# A nanobody against TadG, mutation by mutation

A phenylalanine on a strand near the start of the chain lay at the centre of the modelled binding site, offering a flat, nonpolar ring to pack against. It belonged to the target, the Flp pilus assembly protein TadG from the Terrabacteria group, possibly represented here by a single domain. Every structure and binding effect described below was predicted by computer, not measured.

Target sequence: MATFIVSSDSFSGHVFASQVGVKAEDLRARTDGDGANKLTDGKAQWRTGLSGLILDEQGNVIREDQGITVAILSKVDILRNVDYKLVGTIRVTPYVTNNNRQGLSIIADSVVPVKGNEQK

Starting nanobody: QVQLVESGGGLVQAGGSLRLSCAASGSNSRFFIMGWYRQAPGKQRDFLAVIYLDFIDLYADSVKGRFTISRDNAKNTAYLQMNSLKVEDTAVYYCAAISESNSDKIYWGQGTQVTVSS

Co-folded model of the target and the binder:
């Protein structure tokens, strides 16, 4: 499946968040049908569990993009209910699930918290 | 064989609007994703927007709120509505697509020039 390459500032109006969170040590790699790790530039693709969210100017969720999945090439902690943005080279690939659901696979080099949403 | 043909480029004053079209020809395959990129002289090709079928649209920060991507699946055509154009939007605009029938290939259009004058 061919992949579109986009810049890190390409997701205007999206933030990425998880209601659960996951520690970097607990991130799971994406695997192919044989159980081997899928690689991008020789690096494993770590599943983040982040959802794509559209926010208004007050920070309220207007919409969730149900078909977006996000993986990263460099492990970081994903904090619960922290808004993230994608950094690095961003790879966007269409996919179809075995249930014929359609979506976008996003692979970023990493993610960072959106300024002003950090918790102390 | 698939060809993507952009149209709708031209000269426009700053603050104006243009609508670009990208028509796919040579195959009736459905396209998973259609997108728009641009390239100014001496610069890398920049991502602008993608639309996955008609469910998911993503935009670069530089064009959010000003540009809107859409598609007509019956015509295998994507559109880019460009409002509030700025001189820095001057570039060659390229359509790109991935078909369901040949999903290992990105098809590219030849480009259409957009020039924004102050």

Residues are numbered sequentially along each chain, without an antibody numbering scheme, and belong to the binder unless marked as the target's. Each candidate was made from the template, the best design up to that point, and compared with it.

## The surface around target F4

The first candidate combined R30Y, I33K, L58F and Y59F. In CDR1, R30 had grazed target Q102 and I33 had packed on the central phenylalanine, target F4. In CDR2, L58 had rested on target F11 and Y59 had brushed target S10. In sum, the prediction was a setback. No reliable pose emerged. A lysine charge against a nonpolar ring may have been costly, though the mutations could not be separated.

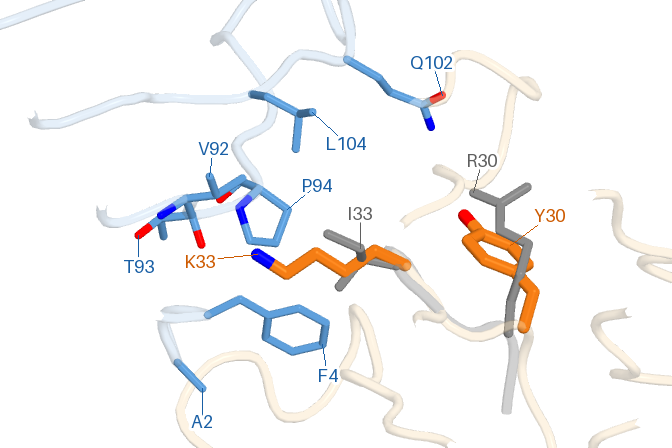
I33K and R30Y, overlaid on the template's pose near target F4, P94 and Q102, with old side chains gray, new ones orange and target residues blue. In every panel, a dashed line is a polar contact in that particular model; the description keeps to bonds found in a majority of the models.

Next came F32K, I33E and D104T. F32 had covered target M1, P94 and V96, I33 had met target F4, and D104 had hydrogen-bonded to the backbone of target M1. The variant was predicted to bind less strongly than the template and could not be placed with confidence. Plausibly, charges were poor substitutes for side chains facing a greasy surface.

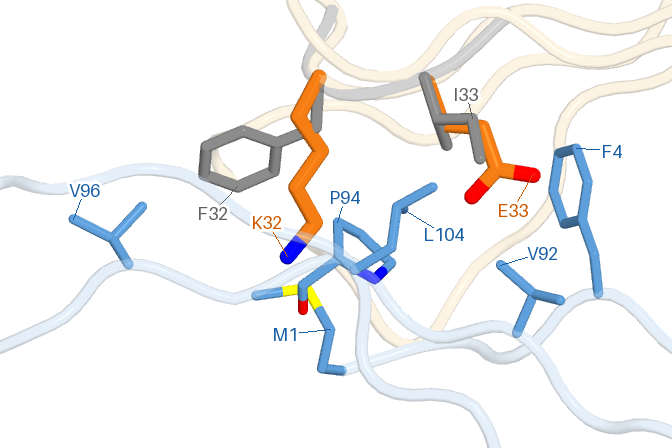
F32K and I33E, overlaid on the template's pose near target M1, F4, P94 and V96.

V50W, Y59D and A96K followed. V50 and A96 had both packed on target F4, while Y59 had lightly touched target S10. On evaluation, this binder was expected to bind more weakly. Its pose was uncertain, perhaps because tryptophan and lysine needed more room than the small residues beside the ring had occupied.

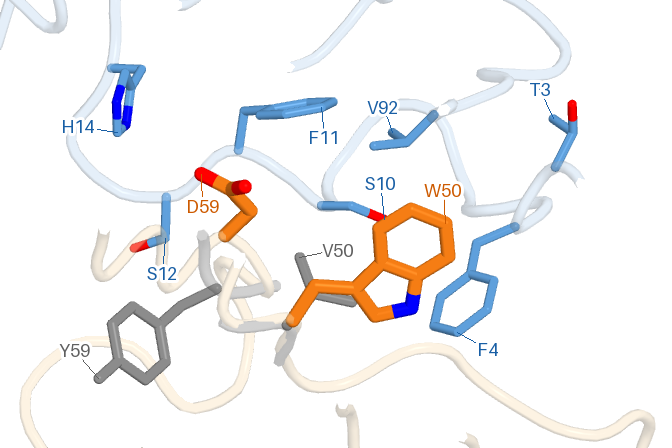
V50W and Y59D, overlaid on the template's pose near target F4, S10 and F11.

Another candidate carried G35W, I56N, D57Y and L58N. G35 had skimmed target F4, I56 had packed on target I68 and L104, D57 had lacked a steady partner, and L58 had met target F11. Against the template, the computed outcome was negative for binding, with no convincing pose. Crowding at position 35 or the loss of nonpolar packing to the asparagines could have been responsible.

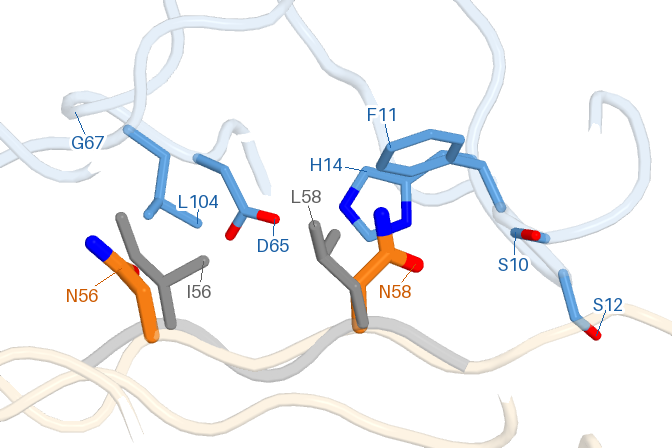
L58N and I56N, overlaid on the template's pose near target S10, F11 and L104.

## The target's N-terminus and neighbouring strand

D104Y alone replaced the CDR3 aspartate that had hydrogen-bonded to the backbone of target M1. Introduced into the binder, it compromised the predicted affinity, and the complex no longer had a dependable pose. This suggested that the short, acidic side chain helped hold the target's N-terminus in a way tyrosine could not.

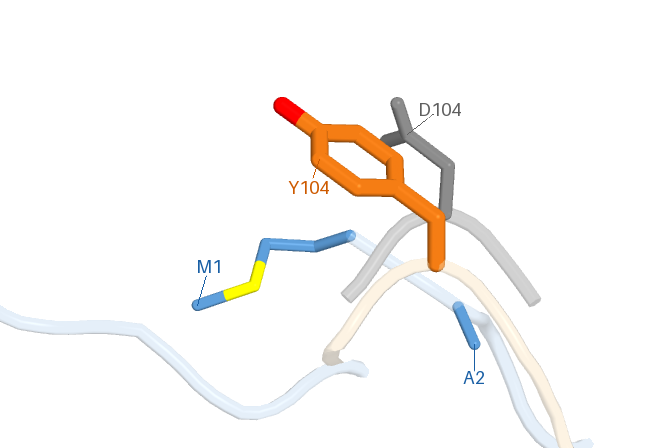
D104Y beside target M1 and A2.

I33A shortened a side chain that had packed on target F4. The predicted result was a large improvement, and this candidate became the template. Alanine still reached the ring, while its neighbours rearranged. The backbones of F32 and L53 formed hydrogen bonds to target Q102. Y52 gained packing on target V92, giving up its contact with target G103 and its hydrogen bonds to the backbones of target Y95 and G103. Isoleucine had probably been too bulky for the surfaces to settle together.

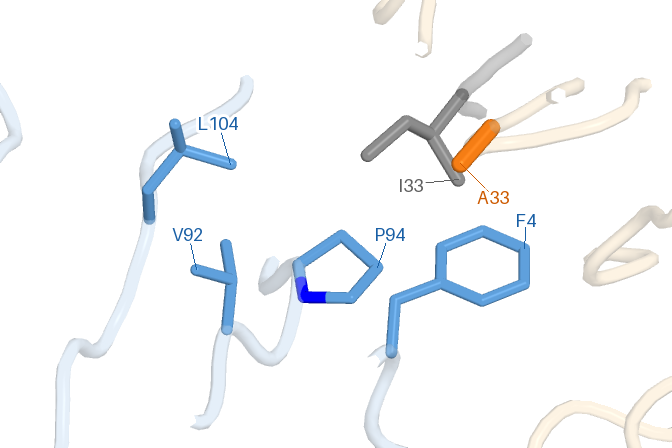
I33A with target F4, V92, P94 and L104.

K105E reversed the charge of a residue that had only brushed target A2. The variant was predicted to bind about as strongly as the template and was not kept. Glutamate made the same glancing contact, so charge seemed to matter little here. Elsewhere, D54 lost a hydrogen bond to the backbone of target Q102 without evident cost.

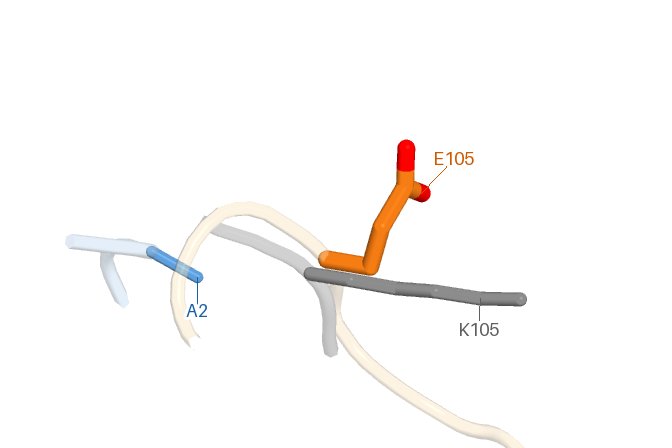
K105E beside target A2.

## Target Q102, P94 and the surrounding surface

L53S, D54N and S99D were tried together. L53 and D54 had both packed on and hydrogen-bonded to target Q102, whereas S99 had no regular contact. This binder was evaluated as weaker in predicted binding. S53 traded packing for an added hydrogen bond to target Q102, N54 kept the aspartate's contacts, and D99 stayed unengaged. However, F55 lost its packing on target D65, I68 and L104, which may have outweighed the polar gain.

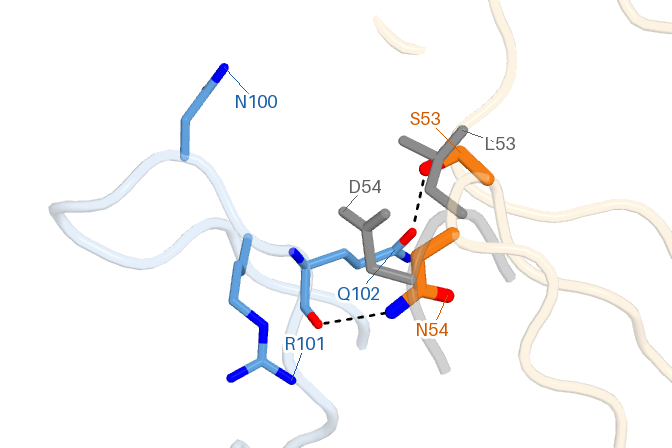
D54N and L53S near target N100, R101 and Q102.

L53S returned with I56L, S103L and I106A. L53 had held target Q102 through packing and a backbone hydrogen bond, and I56 had grazed target H14, I54, R63 and D65. S103 had packed on target M1 and paired backbones with target A2, while I106 had leaned on target F4. The computed comparison was positive for binding, and all four mutations entered the template.

L103 kept the serine's contacts and extended to target P94 and Y95, while L56 packed on target F11 and L104. S53 and A106 made only light contact. F32 shifted from target M1 and V96 to target Q102 and L104, losing its backbone hydrogen bond, and Y52 reached target F4. The leucines' added nonpolar coverage was a likely explanation, although neither was tested alone.

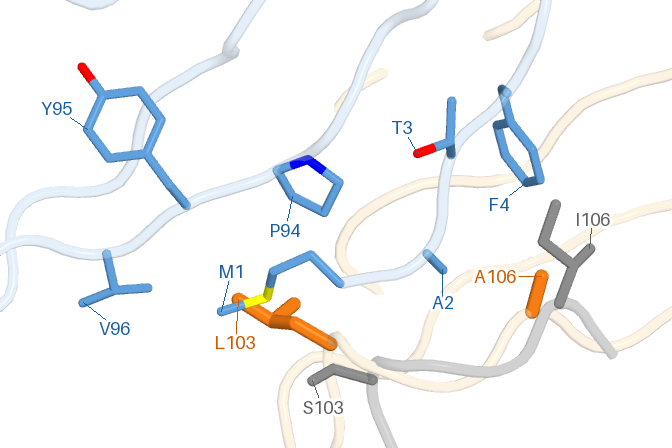
S103L and I106A with target M1, A2, F4, P94 and Y95.

The next candidate held S53T, Y59P, A96V and I98V. S53 had skimmed target Q102, and Y59 target D9 and S10. A96 had packed on target F4, and I98 had spanned target A2, F4 and P94. Together, the mutations severely compromised the predicted affinity and left no credible pose. Proline may have distorted the binder's strand, or the valines may have spoiled the fit around the ring, one adding bulk and the other removing it.

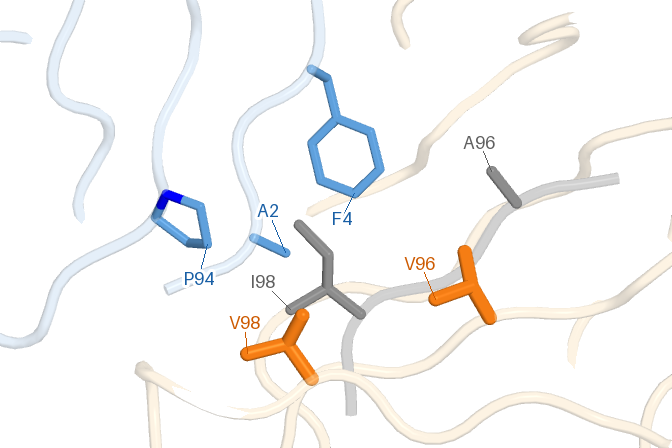
I98V and A96V near target A2, F4 and P94.

F32A, D57I and S101A came next. F32 had packed on target P94, Q102 and L104, while the other two had no lasting contacts. The predicted verdict was an improvement, making this the new template. A32 retained target P94 and regained the backbone hydrogen bond to target Q102, and I57 and A101 remained uninvolved. Y52 let go of target F4, and F55 of target Q102 and G103. A smaller residue at 32 may have eased the backbone's approach, but indirect effects of the other mutations remained possible.

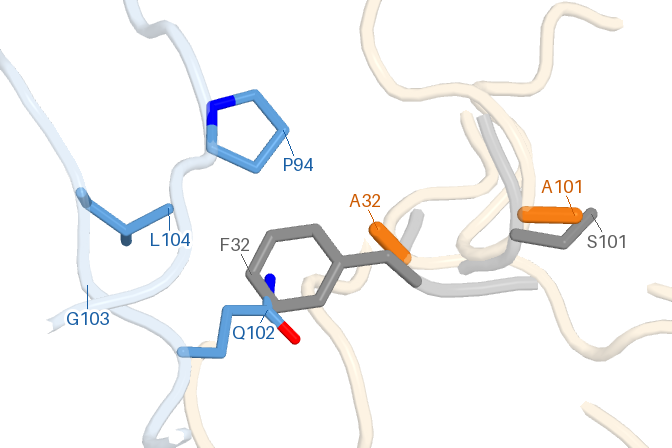
F32A and S101A with target P94, Q102, G103 and L104.

A32Q, L58R and A96Y then changed three contact points. A32 had engaged target P94 and Q102, L58 had packed on target V6, S10 and F11, and A96 on target F4. The variant was expected to bind far less strongly than the template, and no trustworthy pose was found. Every replacement was larger, and arginine brought charge to a largely nonpolar patch, so crowding and polarity were both plausible causes.

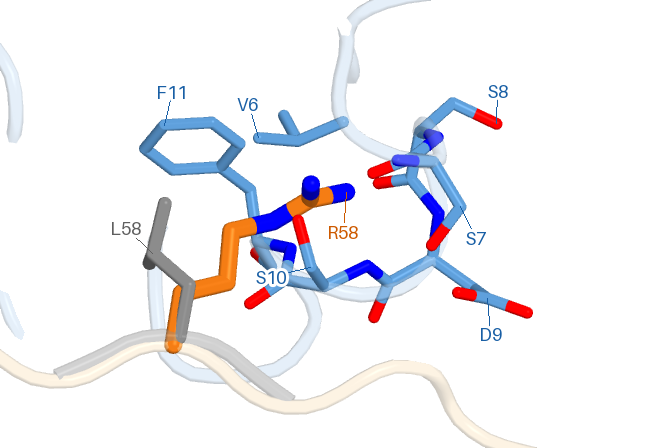
L58R, overlaid on the template's pose near target V6, S10 and F11.

Another combination was A32H, A33V, L58V and L103Y. A32 had met target P94 and Q102, A33 target F4, and L58 target V6, S10 and F11. L103 had covered target M1, P94 and Y95 while pairing backbones with target A2. Evaluation predicted much weaker binding, without a settled pose. Valine restored branching at position 33, where trimming had helped, though the new rings or the shortened residue 58 could also have hurt.

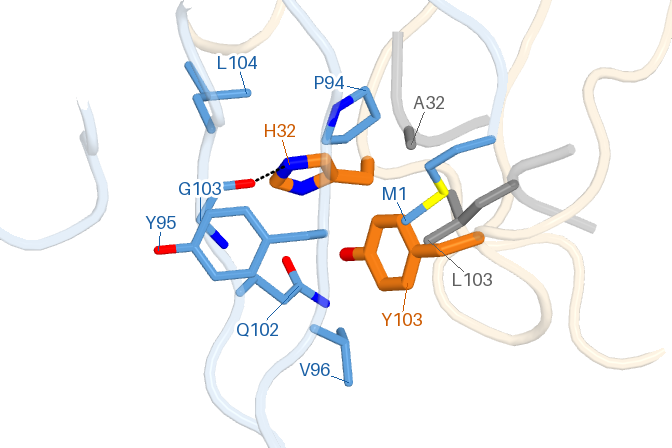
L103Y and A32H near target M1, P94, Y95 and Q102.

## The edges of the site and the CDR3 contacts

A32L, A101S, K105E and A106F formed the next candidate. A32 had touched target P94 and hydrogen-bonded to target Q102, A101 had no steady partner, and K105 and A106 had grazed target A2. Relative to the template, the computed effect on binding was negative. L32 packed on target P94 and Q102 but lacked the hydrogen bond, while S101 and E105 changed no contacts. F106 covered target A2, T3 and F4, Y37 gained target F4, and Y52 gained target P94. The extra packing did not pay off, possibly because bulk at 32 or 106 disturbed the fit.

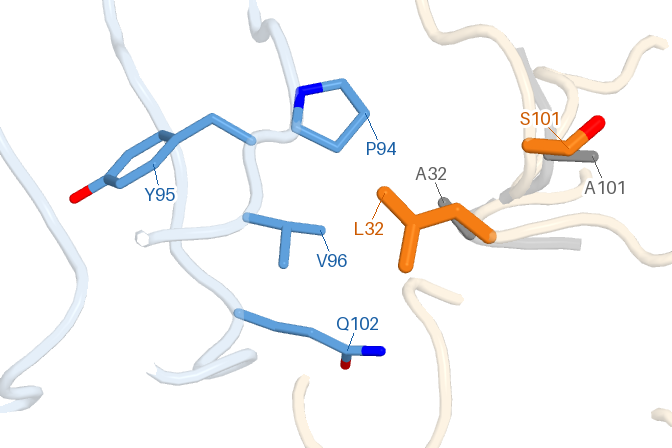
A32L and A101S with target P94, Y95, V96 and Q102.

Y59W alone enlarged a ring that had brushed target D9 and S10. Its introduction lowered the predicted affinity. Tryptophan made similarly faint contacts and also skimmed target S7, which did not explain the loss.

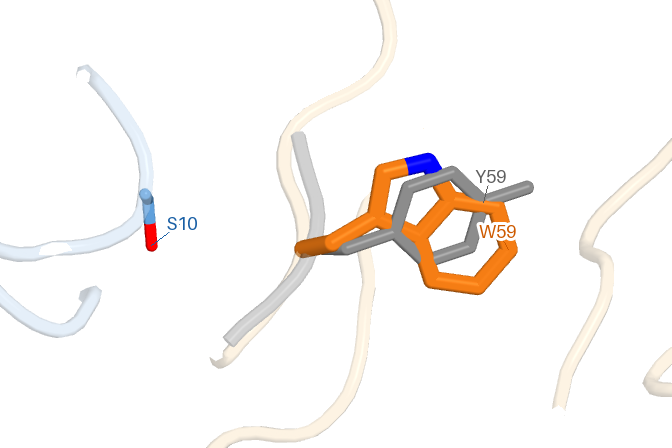
Y59W beside target S10.

S53L, Y59W, I98Y and K105R were then combined. S53 had hydrogen-bonded to target Q102, Y59 had grazed target D9 and S10, I98 had packed on target A2, F4 and P94, and K105 had brushed target A2. The prediction amounted to a large setback, with the pose unresolved. Y59W had already been unfavorable alone, and tyrosine at 98 may also have crowded target F4.

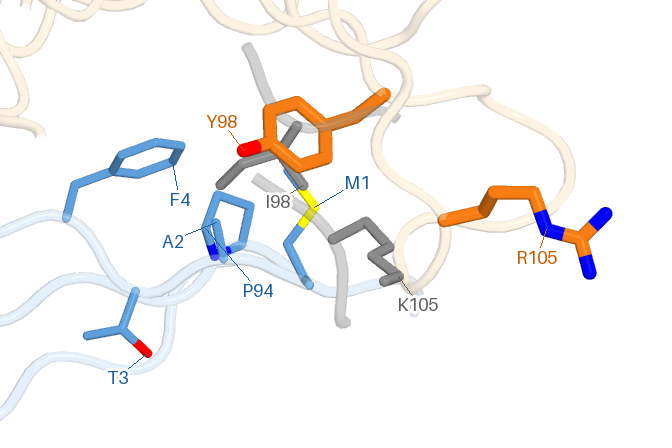
I98Y and K105R near target A2, F4 and P94.

L56D, Y59M and L103I made up a further candidate. L56 now only skimmed target H14, D65 and L104, and Y59 target D9 and S10. L103 had packed on target M1, P94 and Y95 and paired backbones with target A2. The variant was predicted to bind far less strongly and had no reliable pose. Aspartate might have been repelled by target D65, or isoleucine's branching near the backbone might have upset the pairing with target A2.

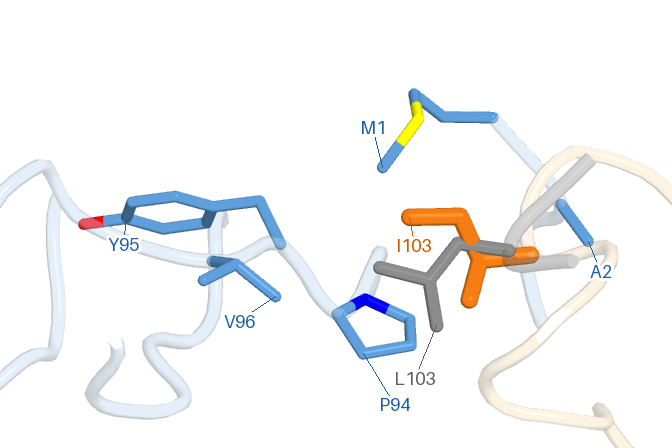
L103I, overlaid on the template's pose near target M1, A2, P94 and Y95.

## The whole interface

The best design carried I33A, then L53S, I56L, S103L and I106A, then F32A, D57I and S101A. It was predicted to bind far better than the starting nanobody, with moderate confidence in the modelled interface.

Final nanobody: QVQLVESGGGLVQAGGSLRLSCAASGSNSRFAAMGWYRQAPGKQRDFLAVIYSDFLILYADSVKGRFTISRDNAKNTAYLQMNSLKVEDTAVYYCAAISEANLDKAYWGQGTQVTVSS

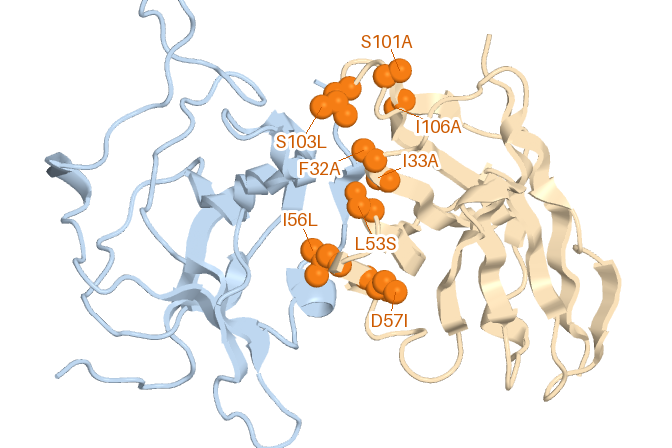
The final complex, with the target pale blue, the binder pale orange and side chains that differ from the start as orange spheres.

The predictions favored a close, uncrowded, nonpolar fit around target F4, supplied by A33, V50, A96 and I98. Alanine at 33 had the clearest support, being a large gain on its own. Alanine also appeared suitable at 32, where it touched target P94 and allowed a backbone hydrogen bond to target Q102, a partner shared with S53.

At the target's N-terminus, the models favored leucine at 103, reaching target M1, P94 and Y95 while pairing backbones with target A2, and aspartate at 104, bonding to the backbone of target M1. L58 and F47 provided nonpolar cover for target V6, with L58 extending to target S10 and F11, and Y52 covered target V92 and L104. Framework residues Y37, D61 and K64 added hydrogen bonds to target I5, D9 and S12, respectively, although D61 sat near the like charge of target D9.

The predictions argued against charge or added bulk around target F4, larger residues at 32, and replacing L58, though that evidence came mostly from combined mutations. Single mutations spoke directly against tyrosine at 104 and tryptophan at 59. Overall, they favored compact side chains at the centre, leucines on the flanking nonpolar patches, and room for backbone hydrogen bonds.